Questions and Predictions on an Antibody Fv against a DUF1573 Domain-Containing Protein

The target is a DUF1573 domain-containing protein from Flavobacterium; the sequence may be one domain of it: MNFAQSGAKIEFLNKDNTIDFGTIFKEKDSGIRFFEFRNTGDLPLIISNVQSTCSCMVFSKPTEPILPGKTGKIEVKYNLTQGTIRKTITVESNAINYDNGKIPLKVKGEVIK
Starting antibody Fv, with H: for the heavy chain, L: for the light chain and residues counted in sequence along each: VH: QVQLVQSGAEVKKPGSSVKVSCKASGGNINDYTISWVRQAPGQGLEWMGWIIAIFGLTNYAQKFQGRVIITADESSNTAYMELNSLKSEDTAVYYCAKSRIRLVNDDTLYFDYYFDIWGQGTMVTVSS VL: DIVLTQTPLSLPVSLGDQASISCRSSQSLSSSIFKNNLHWYLQKPGQSPKLLIYKVSNRFSGVPDRFSGSGSGTDFTLKISRVEAEDLGVYFCSQISLSFVYTFGAGTKLELK
Every structure and every binding effect described here is computed; nothing has been measured.

1. What happens when the starting design, the first baseline, takes H:Trp50Met/H:Leu57Asp in CDR-H2 and L:Leu98Ile/L:Ser99Ile in CDR-L3?
Prediction: Predicted affinity decreases by a large margin, and the baseline stays as it is. In the baseline, H:Leu57 rests against target Pro44 and Pro68, while L:Leu98 covers target Ile46 and hydrogen-bonds through its backbone to target Asn94. H:Trp50 and L:Ser99 only graze target Leu43. The variant has no reliably modelled pose, so its new contacts cannot be read. A charged Asp facing two prolines is a plausible cost, but the four mutations are not separated.

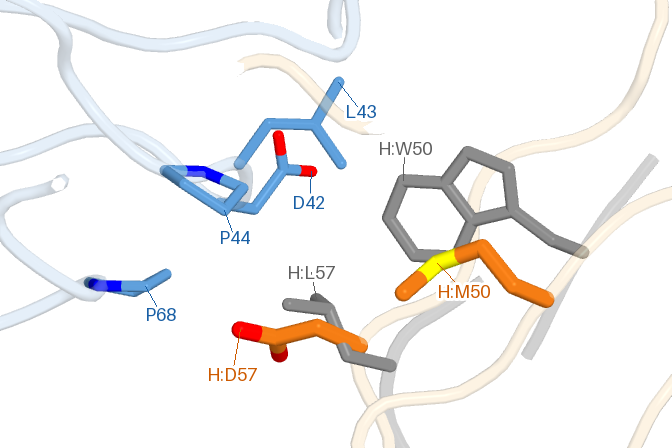
H:Leu57Asp/H:Trp50Met near target Asp42, Leu43, Pro44 and Pro68, with the old side chains gray, the new ones orange and the target's residues blue. Here and below, any dashes link polar atoms that lie close in one sampled model; the discussion ignores those that don't recur across predictions.

2. Can larger aromatic side chains serve at two positions, with H:Leu57Phe in CDR-H2 and L:Ser32Trp in CDR-L1?
Prediction: The double variant is a poorer predicted binder, so the baseline is kept. H:Leu57 touches both target Pro44 and Pro68; H:Phe57 keeps only Pro68. L:Ser32 starts with a side-chain hydrogen bond to the backbone of target Ser48. L:Trp32 gives that up and lies against target Lys61 and Thr63 instead. Perhaps the added bulk shifts both side chains away from the contacts they had, though the step cannot say which mutation matters more.

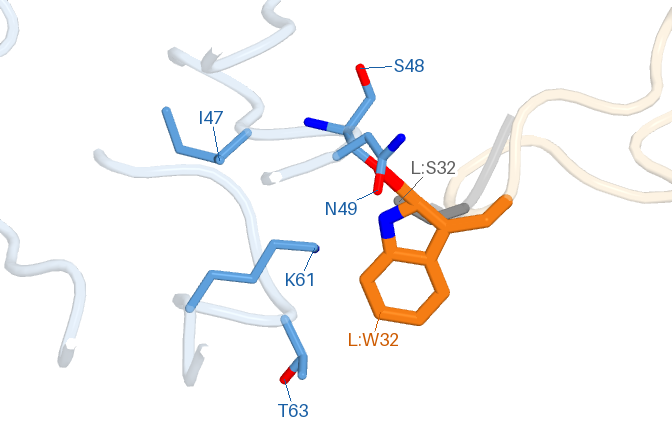
L:Ser32Trp near target Ile47, Ser48, Asn49, Lys61 and Thr63.

3. How does the baseline respond to H:Thr58Glu/H:Asn59Arg in CDR-H2 together with H:Leu109Met/H:Tyr113Gln in CDR-H3?
Prediction: A predicted loss follows, and the baseline does not change. H:Arg59 still packs against target Leu43, as H:Asn59 does, and H:Glu58 makes only marginal contacts. H:Met109 keeps its hold on target Leu67 and even adds a backbone-to-backbone hydrogen bond with target Pro65. H:Gln113, however, loses the slight touch on Pro65 that H:Tyr113 has. Two unmutated residues also lose ground: H:Leu57 leaves target Pro44 and H:Phe111 leaves Pro65. Lost nonpolar contact may outweigh the new hydrogen bond.

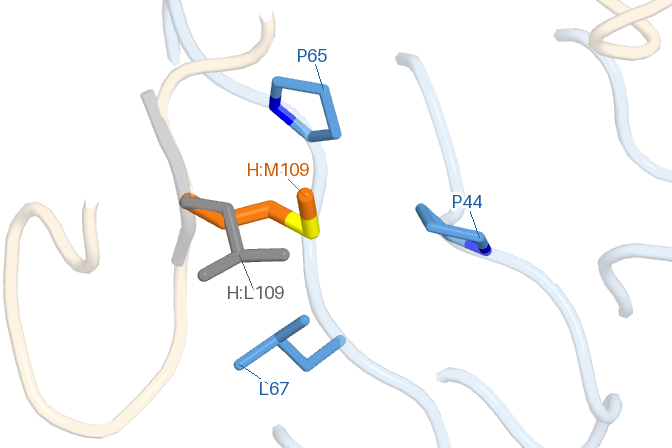
H:Leu109Met near target Pro44, Pro65 and Leu67.

4. What do H:Thr108Asp/H:Leu109Ile in CDR-H3 and L:Leu98Thr/L:Phe100Leu in CDR-L3 do as a set?
Prediction: The set is expected to reduce affinity greatly, leaving the baseline in place. All four original residues have work to do: H:Thr108 contacts target Pro65 and Ile66, H:Leu109 contacts target Leu67, L:Leu98 covers target Ile46, and L:Phe100 spans target Pro44 and Ile46. The variant's placement is too uncertain to show what replaces these contacts. The set adds a charge and removes an aromatic ring on a mostly nonpolar surface, which could explain the loss without identifying one culprit.

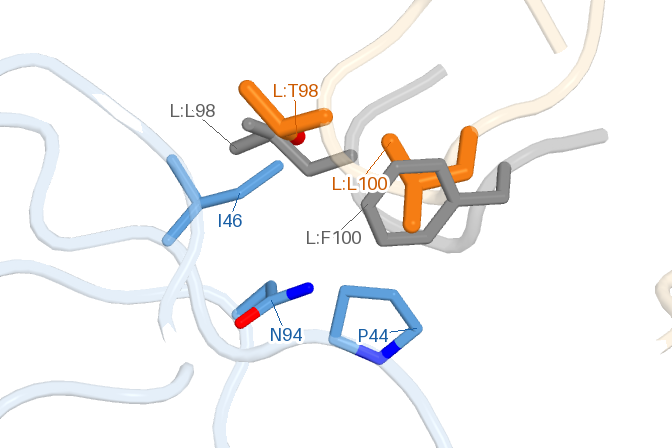
L:Phe100Leu/L:Leu98Thr near target Pro44, Ile46 and Asn94.

5. Does the shape of a nonpolar side chain matter when L:Leu98Ile in CDR-L3 is paired with H:Tyr113Met in CDR-H3?
Prediction: The pair is predicted to diminish binding, and the baseline holds. L:Ile98 looks well placed: it still packs on target Ile46, keeps its backbone hydrogen bond to target Asn94 and gains packing on Asn94. H:Met113 loses the light touch that H:Tyr113 has on target Pro65. That small loss is the only visible deficit, and it hardly seems enough; the contacts do not fully explain the result.

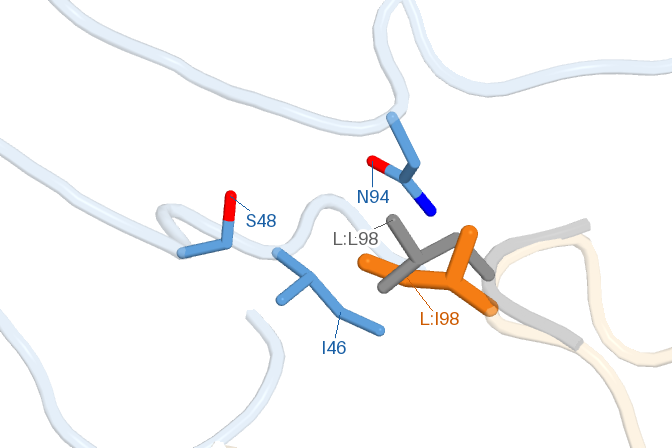
L:Leu98Ile near target Ile46, Ser48 and Asn94.

6. What is the effect of H:Asp106Ile/H:Tyr110Lys/H:Phe111Val in CDR-H3 with L:Ile33Lys in CDR-L1?
Prediction: There is a large predicted loss, so the baseline remains. L:Ile33 packs against target Ile46 and H:Phe111 against target Pro65. H:Asp106 lightly touches target Leu67 and Lys70, and H:Tyr110 lightly touches target Glu64. No dependable pose emerges for the variant, so the fate of these contacts is unknown. Placing a charged Lys where L:Ile33 meets a nonpolar target residue is a likely problem, but three other mutations come with it.

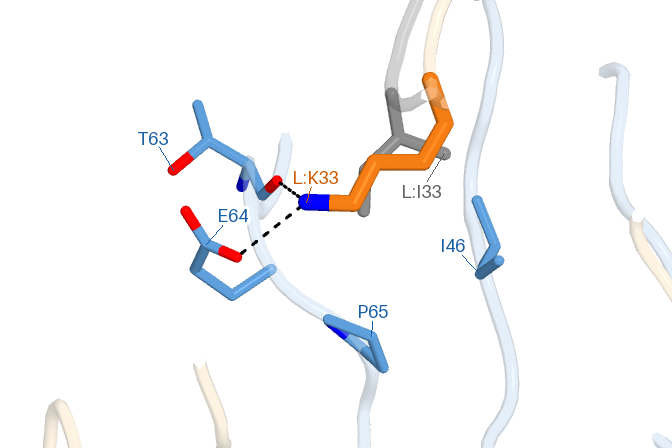
L:Ile33Lys near target Ile46, Thr63, Glu64 and Pro65.

7. How does the baseline fare with H:Thr108Pro in CDR-H3, L:Ser32Gly in CDR-L1, L:Phe60Tyr in CDR-L2 and L:Ile96Gly in CDR-L3?
Prediction: This is a far poorer predicted binder, and the baseline carries on. H:Thr108 packs on target Pro65 and Ile66, and L:Ser32 hydrogen-bonds to the backbone of target Ser48. L:Phe60 and L:Ile96 have no lasting contact with the target. The variant's pose is not trustworthy enough to compare. Proline and glycine both alter how freely a chain can bend, so disturbed loops are one possible reason, unproven for any single mutation.

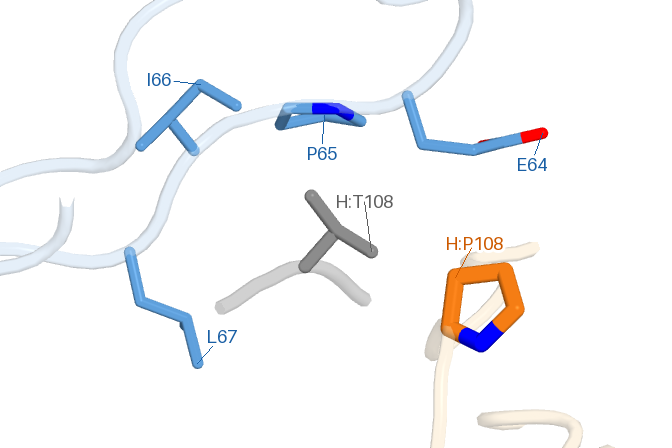
H:Thr108Pro, laid onto the earlier design's pose, near target Glu64, Pro65, Ile66 and Leu67.

8. What follows from H:Asp107Glu/H:Phe111Ala in CDR-H3 and L:Ile33Val/L:Phe34Tyr in CDR-L1?
Prediction: Predicted affinity stays about the same, and the baseline is retained. H:Glu107 preserves the backbone-to-backbone hydrogen bond with target Leu67 and the packing on target Lys70, then adds a side-chain hydrogen bond to the backbone of target Thr71. H:Ala111 loses the contact that H:Phe111 makes with target Pro65. L:Val33 and L:Tyr34 both stay against target Ile46, as their predecessors do. The gain at one position may balance the loss at the other.

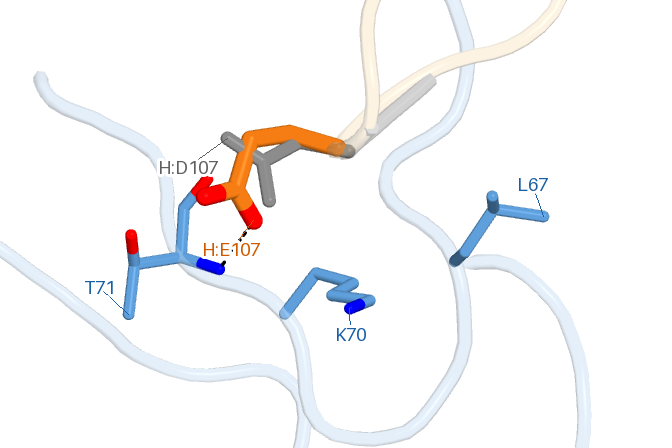
H:Asp107Glu near target Leu67, Lys70 and Thr71.

9. Where do H:Leu57Arg in CDR-H2, H:Leu109Asn/H:Phe111Met in CDR-H3 and L:Phe100Ile in CDR-L3 take the baseline?
Prediction: Predicted affinity decreases sharply; the baseline is not replaced. The original side chains all meet nonpolar target residues: H:Leu57 at Pro44 and Pro68, H:Leu109 at Leu67, H:Phe111 at Pro65, and L:Phe100 at Pro44 and Ile46. Modelling gives no firm position for the variant, so no new contacts can be described. Charged Arg and polar Asn probably suit these nonpolar surroundings badly, though their shares of the loss remain unknown.

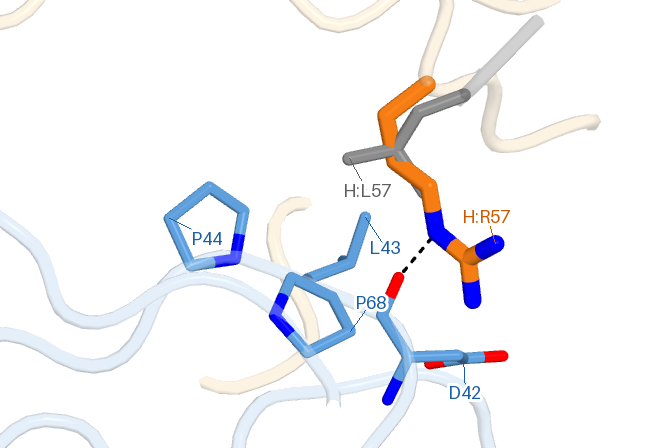
H:Leu57Arg near target Asp42, Leu43, Pro44 and Pro68.

10. What does the baseline gain or lose from H:Tyr110Phe in CDR-H3, L:Ser31Tyr/L:Ser32Gly in CDR-L1 and L:Phe100Trp in CDR-L3?
Prediction: The combination is predicted to boost binding and becomes the new baseline. L:Trp100 keeps target Pro44 and Ile46, reaches Leu43 and Pro65 as well, and adds a side-chain hydrogen bond to the backbone of Pro44. H:Phe110 now packs on target Glu64. L:Gly32 gives up the hydrogen bond to target Ser48, while L:Tyr31 makes no steady contact yet. The broader aromatic surface of Trp is a reasonable explanation, but the mutations are not tested apart.

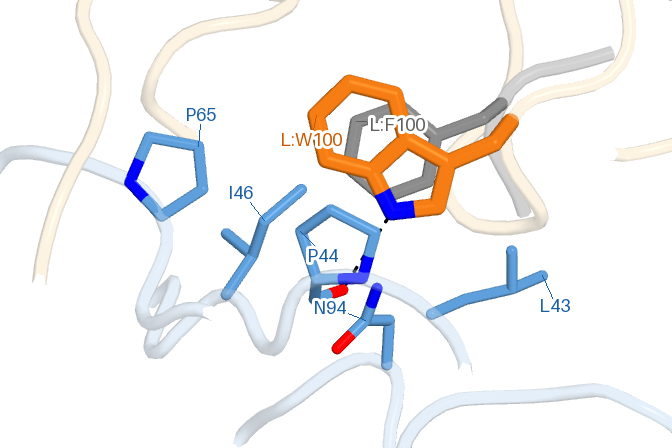
L:Phe100Trp near target Leu43, Pro44, Ile46, Pro65 and Asn94.

11. Starting from that new baseline, what do H:Thr58Ile/H:Asn59Lys in CDR-H2 and H:Asp106Glu/H:Asp107Asn in CDR-H3 bring?
Prediction: A further predicted gain makes this variant the baseline. H:Asn107 keeps the backbone-to-backbone hydrogen bond with target Leu67 and the packing on target Lys70. It also packs on target Thr71 and hydrogen-bonds through its side chain to that residue's backbone. H:Ile58 and H:Glu106 change little, H:Lys59 loosens its contact with target Leu43, and unmutated L:Leu98 loses packing on target Asn94. The extra polar contacts of Asn107 may help, but credit stays with the set.

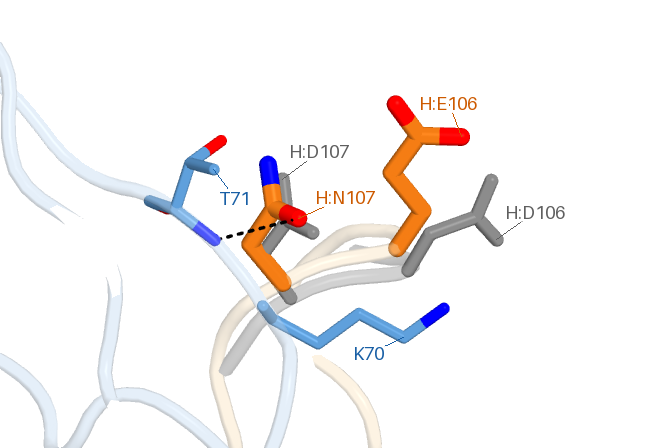
H:Asp107Asn/H:Asp106Glu near target Lys70 and Thr71.

12. Can the baseline accept a charge at H:Phe111Asp in CDR-H3 alongside L:Leu98Met in CDR-L3?
Prediction: Binding is expected to remain about level, so the baseline stands. H:Asp111 drops the contact H:Phe111 makes with target Pro65. L:Met98 holds on to target Ile46 and its backbone hydrogen bond to target Asn94, and spreads packing over target Ser48, Ser93 and Asn94. H:Thr108, not mutated, also gains packing on target Glu64. Met's long, nonpolar side chain may compensate for the contact lost in CDR-H3.

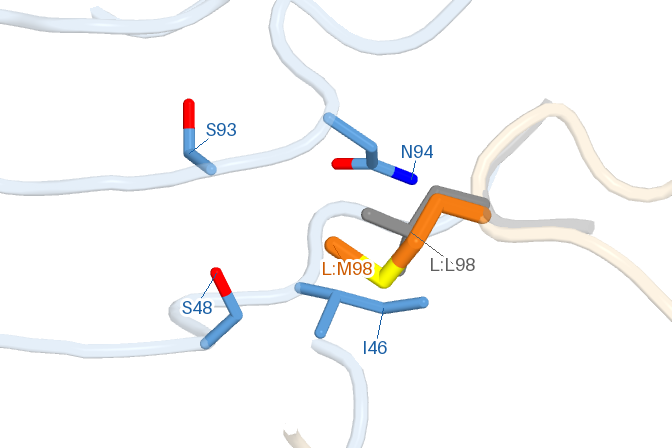
L:Leu98Met near target Ile46, Ser48, Ser93 and Asn94.

13. What if H:Leu109Tyr in CDR-H3 is combined with L:Leu98Gln in CDR-L3?
Prediction: The result is a poorer predicted binder, and the baseline is unchanged. L:Gln98 retains both the packing on target Ile46 and the backbone hydrogen bond to target Asn94. The visible damage is in CDR-H3. H:Leu109 has a backbone-to-backbone hydrogen bond with target Pro65 and packs on target Leu67; H:Tyr109 merely grazes target Glu64. H:Asn107 also loses its hydrogen bond with Leu67 and its packing on target Lys70, while H:Thr108 leaves Pro65. The larger Tyr may displace the loop.

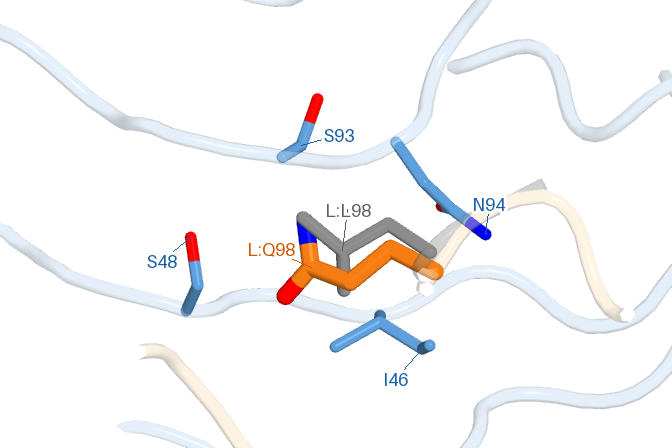
L:Leu98Gln near target Ile46, Ser48, Ser93 and Asn94.

14. How does H:Glu106Asn/H:Thr108Tyr, a pair within CDR-H3, compare with the baseline?
Prediction: The pair has about the same predicted affinity, and the baseline is kept. H:Thr108 contacts target Pro65 and Ile66. H:Tyr108 stays on Ile66 but exchanges Pro65 for target Pro62 and Glu64. H:Asn106 makes the same faint contacts with target Leu67 and Lys70 as H:Glu106. Elsewhere, H:Phe111 loses its packing on Pro65. The larger aromatic surface may be offset by that lost contact.

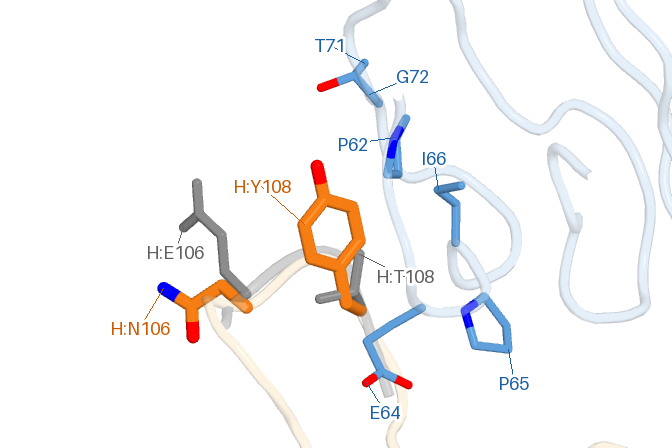
H:Thr108Tyr/H:Glu106Asn near target Pro62, Glu64, Pro65, Ile66, Thr71 and Gly72.

15. What changes when H:Thr108Tyr in CDR-H3 is instead paired with L:Val56Ala in CDR-L2, leaving H:Glu106 in place?
Prediction: This pair is expected to enhance affinity, and it becomes the baseline. H:Tyr108 packs on target Pro62, Ile66 and Gly72, where H:Thr108 contacts Pro65 and Ile66. L:Ala56, like L:Val56, has no steady target contact. L:Tyr31, already in the baseline, now packs on target Ser48 and hydrogen-bonds to target Glu92. Wider aromatic contact could contribute, but neither mutation is tested alone.

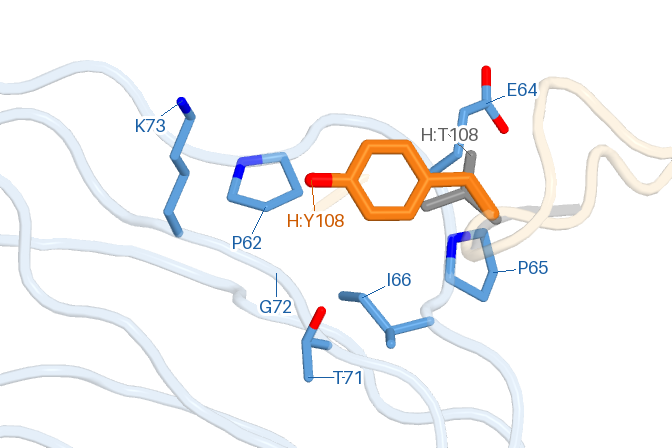
H:Thr108Tyr near target Pro62, Glu64, Pro65, Ile66, Thr71, Gly72 and Lys73.

16. Does a positive charge facing the target's acidic residue help, with L:Tyr31Arg in CDR-L1 and H:Val104Asn in CDR-H3?
Prediction: Predicted affinity decreases, and the baseline remains. L:Arg31 does form a salt bridge with target Glu92, replacing the hydrogen bond of L:Tyr31, but the packing on target Ser48 disappears. H:Asn104 has only a faint contact with target Glu64, against which H:Val104 packs. L:Phe34 gains packing on target Ile46. The new charge pairing seemingly does not repay the lost packing, although the two mutations cannot be judged separately.

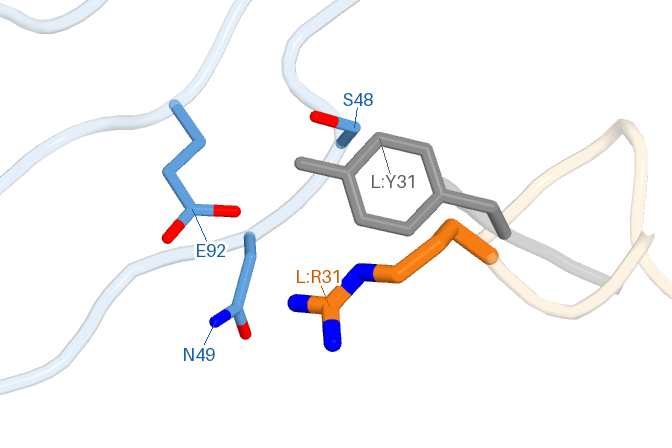
L:Tyr31Arg near target Ser48, Asn49 and Glu92.

17. What do H:Leu103Ser/H:Leu109Ile/H:Tyr113His in CDR-H3 and L:Phe34Gln in CDR-L1 do to the baseline?
Prediction: A large predicted loss results, and the baseline is not displaced. H:Ile109 keeps the backbone-to-backbone hydrogen bond with target Pro65 and the packing on target Leu67, and adds target Pro44. H:Ser103 moves its slight touch from Leu67 to target Glu64, while H:His113 and L:Gln34 lose their faint contacts. L:Tyr31 loses both target Ser48 and Glu92, and L:Ile33 leaves target Ile46. Polar Gln beside the CDR-L1 contacts may unsettle them, but this is not isolated.

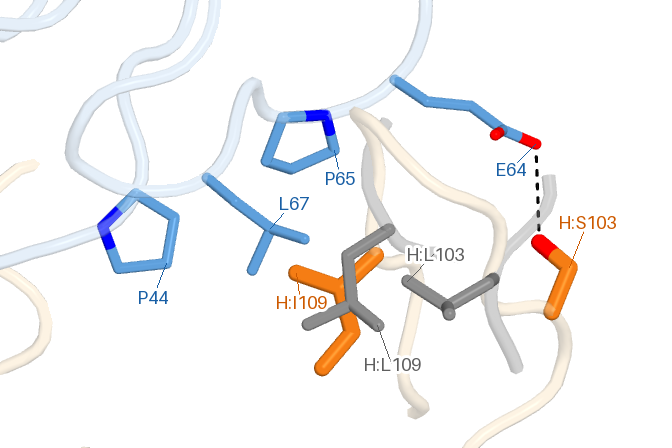
H:Leu109Ile/H:Leu103Ser near target Pro44, Glu64, Pro65 and Leu67.

The best design overall is the one from step 15, with a large predicted gain over the start: VH: QVQLVQSGAEVKKPGSSVKVSCKASGGNINDYTISWVRQAPGQGLEWMGWIIAIFGLIKYAQKFQGRVIITADESSNTAYMELNSLKSEDTAVYYCAKSRIRLVNENYLFFDYYFDIWGQGTMVTVSS VL: DIVLTQTPLSLPVSLGDQASISCRSSQSLSYGIFKNNLHWYLQKPGQSPKLLIYKASNRFSGVPDRFSGSGSGTDFTLKISRVEAEDLGVYFCSQISLSWVYTFGAGTKLELK

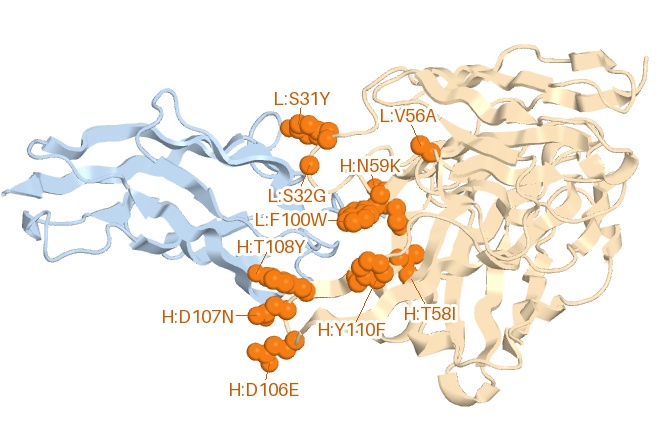
The whole final complex, with the target pale blue, the binder pale orange and the side chains that differ from the start shown as orange spheres.

What does this target want from a binder? The predictions favor nonpolar side chains over target Leu43, Pro44, Ile46, Pro65, Ile66, Leu67 and Pro68, with selected polar contacts around them. At H:57, Leu is the safest choice: Asp, Phe and Arg all appear in losing sets. H:109 also favors Leu, since every replacement tried there accompanies a loss. At L:100, a broad aromatic is favored; Trp is in a winning set, while Leu and Ile are in losing ones.

L:98 suits Leu or Met, whereas Ile, Thr and Gln come with losses. L:33 accepts Ile or Val, and Lys there is a risk. H:107 should keep its backbone pairing with target Leu67 while a polar side chain reaches target Thr71; Asn does both in a winning set. Tyr at H:108 is promising but depends on its partners, being neutral in one pair and favorable in another. Tyr at L:31 can reach target Ser48 and Glu92, and exchanging it for Arg is not favored.

H:111 looks more forgiving, as Ala and Asp both occur in neutral sets. What to avoid is charge against the nonpolar patch, loss of aromatic surface at L:100, and trust in a single new contact when its neighbors let go. Because the mutations are tested in groups, these remain predicted preferences, not proven rules for each residue.